Mutating a nanobody against a 2Fe-2S ferredoxin-type domain

The target is a 2Fe-2S ferredoxin-type domain-containing protein from Pseudobdellovibrionaceae, or possibly one domain of it. The site combines a loop bearing two phenylalanines, the neighboring strands and a C-terminal tail of hydrophobic and acidic residues.

Target sequence: MVSSKRLQIKGFFSALEITAGDNLLDTLNANNVGIYQSCGANGSCTTCRVFILKGLENCSPRTEIEAERADERGFEDNERLACQTQVFGDIEIEIVNLEIE

Starting nanobody: QVQLVESGGGLVQAGGSLTLSCVASGRTSGIYLRGWFRQAPGKEREFVAAISRSGRYRNYADSVKGRFTISRDDAKNTVYLQMNSLKPEETAVYYCAAIELRRYGRSYEVTHYWGQGTQVTVSS

Numbering runs sequentially along each chain, without an antibody scheme. Initially, target Phe13 lies among binder Leu33, Phe37, Phe47, Ala50, Ala97 and Ile99, while CDR3 reaches target Lys10 and the tail. Nothing here is measured: all structures are computed, and each outcome is a prediction model's judgment of the interface. Each variant is compared with its parent, the best design so far, which stays unless outscored.

The first variant, R106Q with Y108K, scores far below the parent. In CDR3, Gln106 lacks arginine's salt bridge to target Glu79, and Lys108 gives up tyrosine's packing against target Lys10, Glu94 and Leu98, along with its hydrogen bonds to Lys10. A positive charge near that lysine may be unfavorable, but either mutation could be responsible.

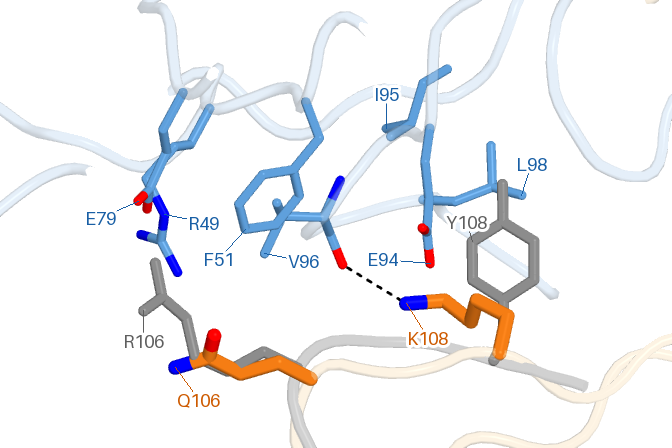
R106Q and Y108K near target Arg49, Glu79, Glu94 and Leu98, with old side chains gray, new ones orange and target residues blue. In every panel, a dashed line is a polar contact in that particular model; the discussion ignores those that don't recur across predictions.

G35L with S54Y also scores far below, and the model cannot place the binder reliably. In the parent, binder Gly35 grazes target Phe13, while binder Ser54 has no lasting contact. Leucine may crowd the space that Phe13 needs.

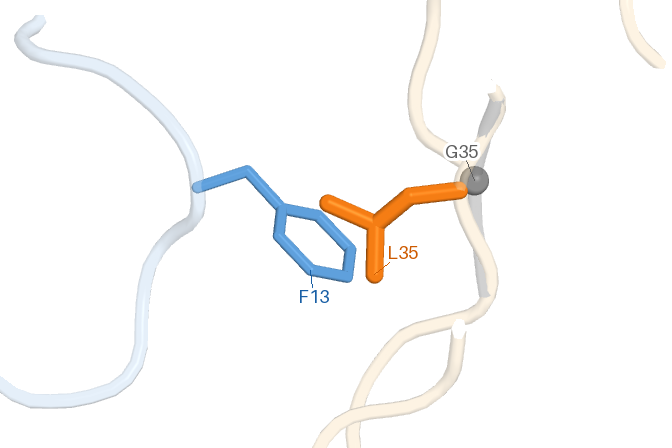
G35L beside target Phe13, with the variant superimposed on the parent's pose.

Combining Y32V and L33T in CDR1 drops the score far below the parent's and leaves the pose uncertain. Binder Tyr32 had rested against target Phe12, Leu98 and Ile100, and Leu33 against both target phenylalanines. Short, polar threonine probably covers those rings poorly, though its effect cannot be separated from valine's.

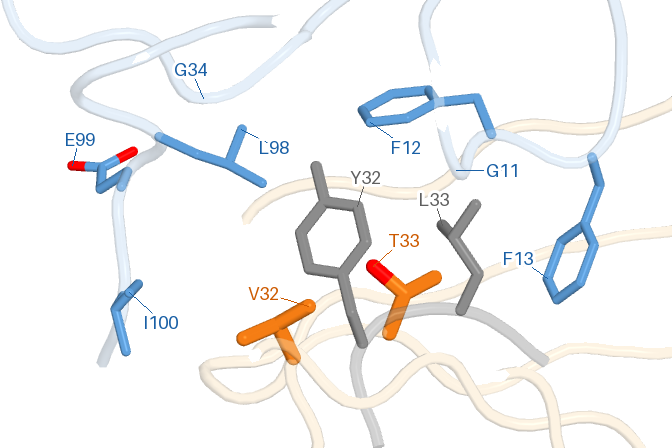
Y32V and L33T with target Phe12, Phe13, Leu98 and Ile100.

Y32F alone scores above the parent and is carried forward. The ring keeps the same target partners, and binder Ile99 gains contact with target Phe12. Removing the hydroxyl may spare a polar group an awkward fit among these hydrophobic side chains.

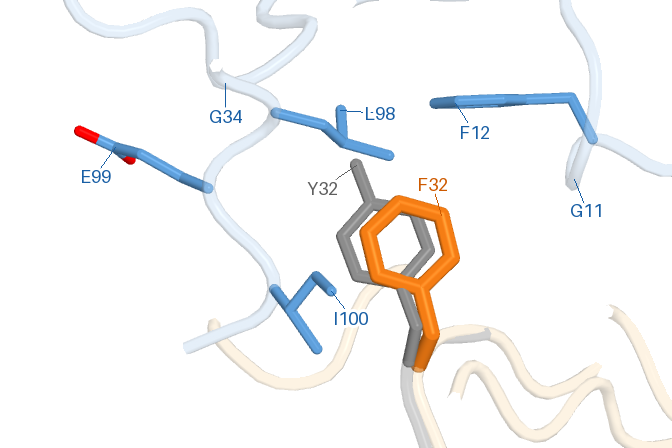
Y32F among target Phe12, Leu98 and Ile100.

Against this new parent, Y57S with Y108G scores far below, with no dependable pose. Binder Tyr57 had covered target Phe12, Asn32 and Val33 from CDR2, while Tyr108 lay against target Lys10, Glu94 and Leu98. Serine and glycine presumably leave too much of that surface bare.

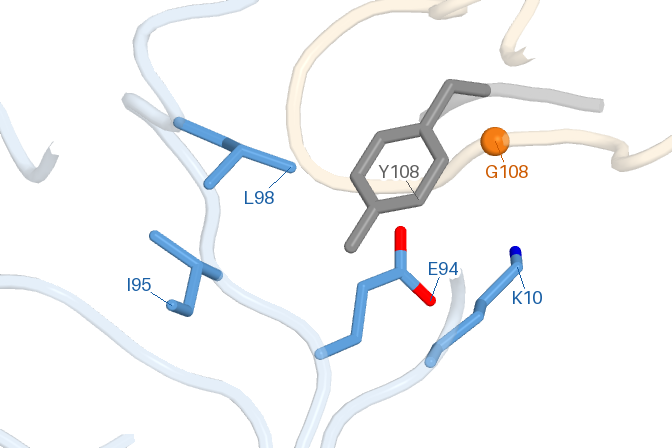
Y108G overlaid on the parent's pose, near target Lys10, Glu94 and Leu98.

The variant carrying L33I and R103Y scores far below the parent. Binder Ile33 still meets target Phe12 and Phe13, and Tyr103 keeps a hydrogen bond to the backbone of target Leu98 but loses the one to Val96. Binder Ala50 also leaves target Phe13, and binder Arg53 leaves target Glu101. These modest changes do not fully explain so large a drop.

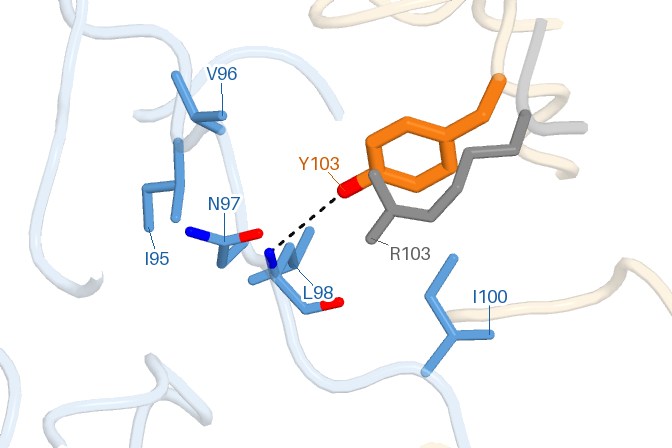
R103Y alongside target Val96, Leu98 and Ile100.

R53K with Y108L scores about level with the parent. Binder Lys53 hardly reaches target Glu101, to which arginine was hydrogen bonded. Binder Leu108 loses the ring's packing but retains its backbone hydrogen bond to target Lys10. That bond, absent with Lys108, may matter more than the ring.

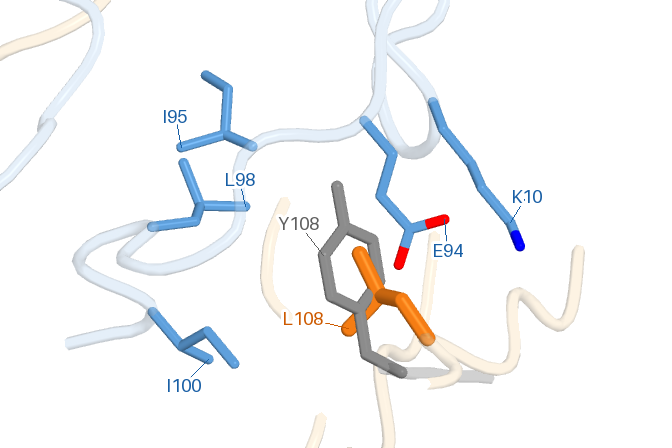
Y108L near target Lys10, Glu94 and Leu98.

On its own, A98L scores far below the parent and yields no trustworthy pose. Binder Ala98 sits at the base of CDR3, just brushing target Phe13. A bulkier side chain probably disturbs the pocket around that ring or the footing of the loop.

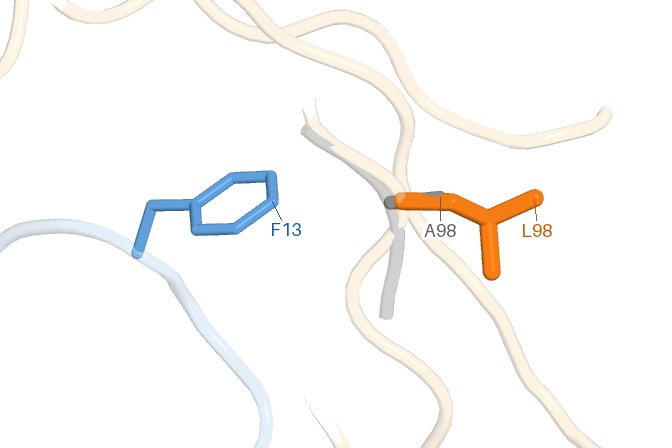
A98L and target Phe13, with the variant placed on the parent's pose.

Y57F with I99G scores above the parent, and both mutations are kept. Binder Phe57 still contacts target Phe12 and Val33 but exchanges Asn32 for Leu16, a more hydrophobic partner. Binder Gly99 gives up isoleucine's packing on the target's phenylalanine loop, while binder His112 gains a hydrogen bond to the backbone of target Gly11. The extra room may let that loop settle differently, although neither mutation is tested alone.

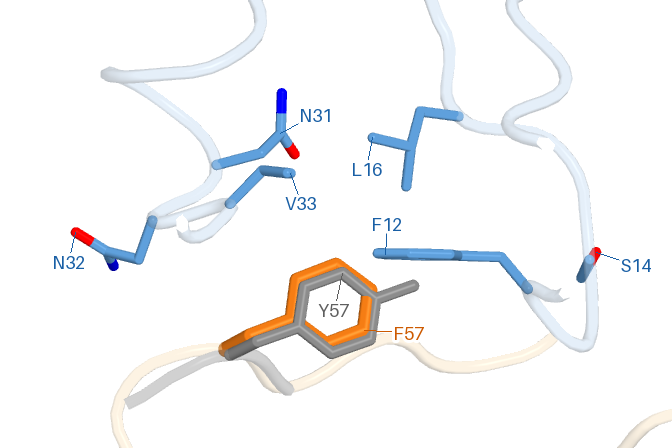
Y57F among target Phe12, Leu16, Asn32 and Val33.

R53Y with R106P scores far below the updated parent. Binder residue 53 moves from target Ile100 and Glu101 to Asn31 and Asn32, and the pose shifts, bringing CDR1 against Asn32 too. Binder Pro106 touches target Glu99, whereas arginine made only glancing contacts. The tyrosine may favor a competing placement, and proline may also reshape CDR3.

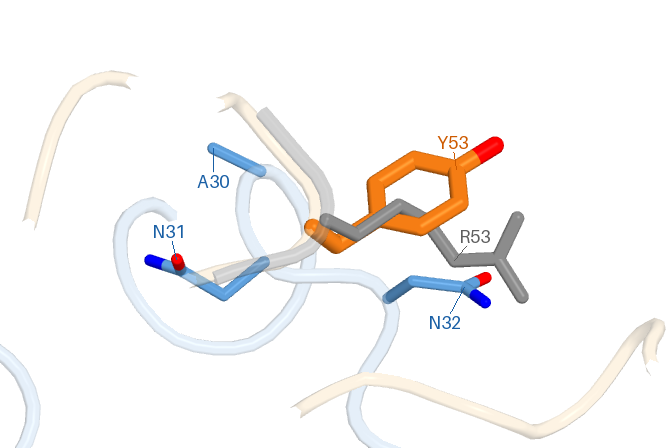
R53Y near target Asn31 and Asn32, with the parent superimposed on the variant's pose.

Pairing N59Q with G105Y leaves the score essentially unchanged. Binder Gln59, longer than the loosely engaged asparagine, lies against target Ser14 and hydrogen bonds to the backbone of Ala15. Binder residue 105 finds no stable partner either way. Binder Ser54 loses a hydrogen bond to target Glu101, perhaps offsetting the gain.

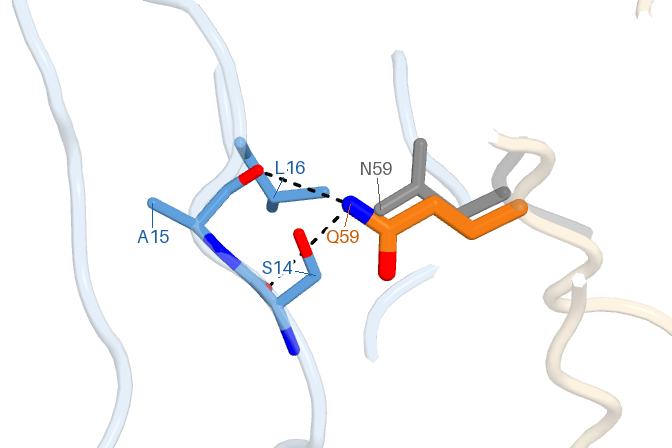
N59Q beside target Ser14, Ala15 and Leu16.

S54N with S107P likewise scores level. Binder Asn54 touches target Glu101 without serine's hydrogen bonds, and Pro107 loses those to target Lys10 and Glu94. Either these bonds contribute little, or new contacts compensate, such as a salt bridge from binder Arg56 to target Glu99.

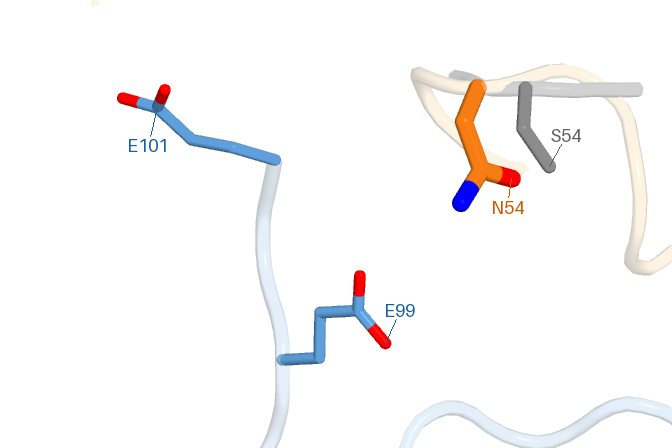
S54N with target Glu99 and Glu101.

R53Y, now with G105Y, scores far below the parent. Binder Tyr53 again leaves the tail for target Asn31 and Asn32 in an altered pose, while binder Tyr105 remains unengaged. Since G105Y was tolerated earlier and the move recurs without proline, R53Y is the likely cause.

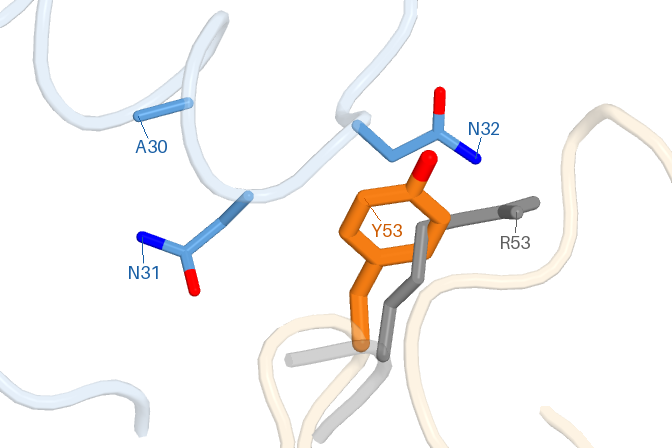
R53Y by target Ala30, Asn31 and Asn32, with the parent overlaid on the variant's pose.

Together, G55Y and L101R score below the parent. Binder residue 55 has no consistent contact before or after. Binder Arg101 still touches target Leu98 and adds hydrogen bonds to the backbones of Ile95 and Val96, but loses leucine's contact with Ile100. A charged group may suit this hydrophobic stretch less well, or tyrosine may strain CDR2.

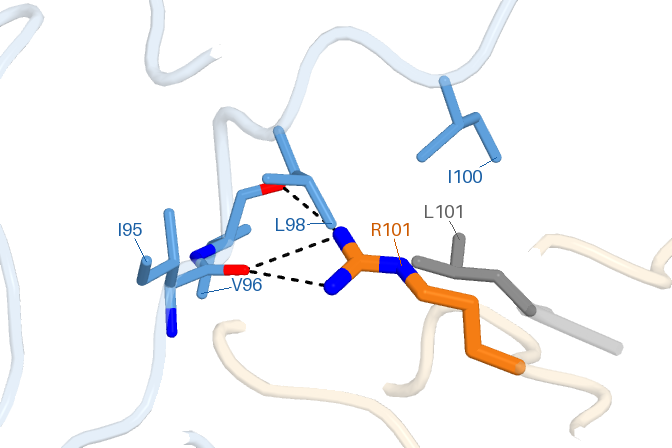
L101R against target Ile95, Val96, Leu98 and Ile100.

S54R with R56L scores on a par with the parent. Binder residues 54 and 56 keep their backbone hydrogen bonds to target Glu101 and Asn32, respectively, although serine's side-chain bond disappears and the packing of residue 56 moves from Asn32 to Glu101. Reliance on the main chain would explain this tolerance.

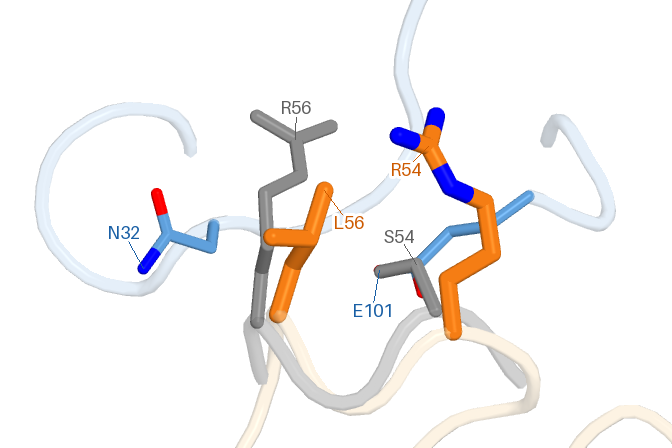
S54R and R56L with target Asn32 and Glu101.

S54K with N59Q scores above the parent, and both are carried forward. Binder Gln59 again engages target Ser14 and Ala15. Binder Lys54 and Gly55 now bond backbone to backbone with target Glu101, and binder Ser52 takes hold of the tail as Arg53 releases it. Lysine's charge should suit the acidic tail. Because N59Q gave no gain alongside G105Y, the benefit may come from S54K or from the combination.

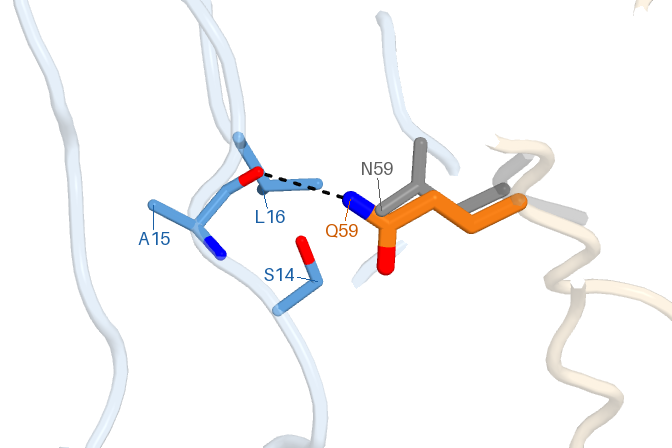
N59Q next to target Ser14, Ala15 and Leu16.

L33V with R103H scores below this parent. The shorter binder Val33 keeps target Phe13 but no longer reaches Phe12. Binder His103 loses arginine's salt bridge to target Glu99 and its hydrogen bond to the backbone of Leu98. Lost reach at either position could account for the decline.

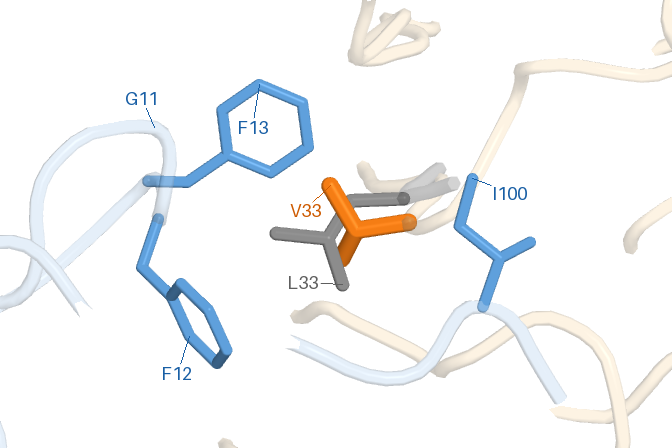
L33V near target Phe12, Phe13 and Ile100.

F32E scores about the same as the parent and is not kept. Binder Glu32 loses the ring's packing against target Phe12 and Ile100, but binder Leu33 now reaches Ile100, and Lys54 forms a salt bridge with target Glu99. These adjustments may compensate, so a ring here appears dispensable in this background.

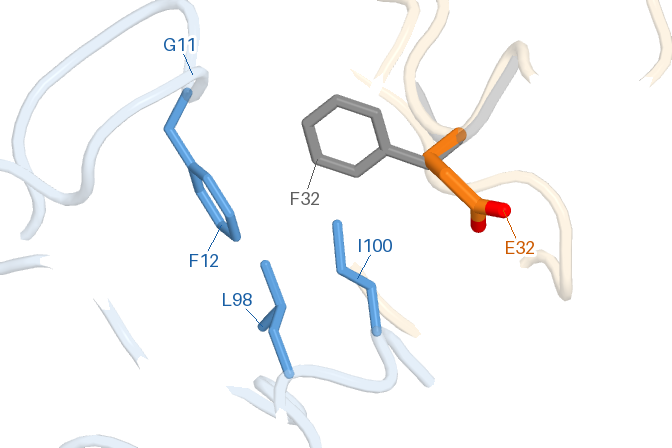
F32E with target Phe12, Leu98 and Ile100.

The best design carries Y32F, S54K, Y57F, N59Q and I99G. It scores far above the starting nanobody, and its interface is predicted with confidence.

Final sequence: QVQLVESGGGLVQAGGSLTLSCVASGRTSGIFLRGWFRQAPGKEREFVAAISRKGRFRQYADSVKGRFTISRDDAKNTVYLQMNSLKPEETAVYYCAAGELRRYGRSYEVTHYWGQGTQVTVSS

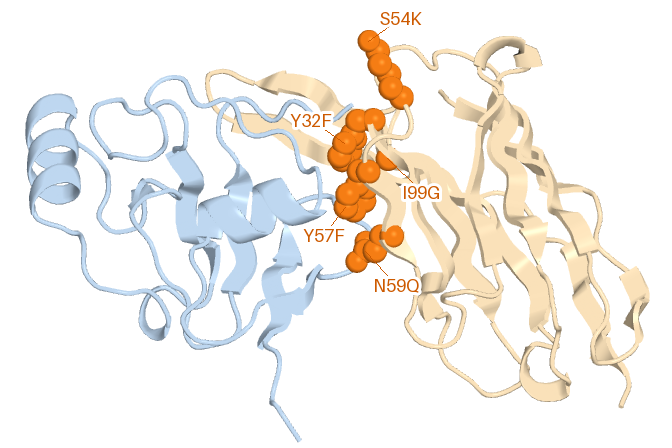
The final complex, with the target pale blue, the binder pale orange and side chains that differ from the start as orange spheres.

The predictions favor a binder that surrounds target Phe12 and Phe13 with hydrophobic side chains: leucine at binder position 33 and phenylalanines at 37, 47 and 57, with small residues at 35 and 98. Phenylalanine is preferred to tyrosine at 32, though glutamate is tolerated, and Phe57 does well paired with Gly99. Along the target's tail, the favored binder offers hydrophobic Leu101, long, positive Arg103 and CDR2 backbone hydrogen bonds, with Lys54 accompanied by Gln59 at the phenylalanine loop. Binder position 108 can be tyrosine or leucine, both of which preserve the backbone bond to target Lys10. The predictions argue most directly against leucine at binder position 98 and tyrosine at 53. From paired mutations, they also caution against bulk at 35, β-branched residues at 33, arginine at 101, rings at 103, and lysine or glycine at 108.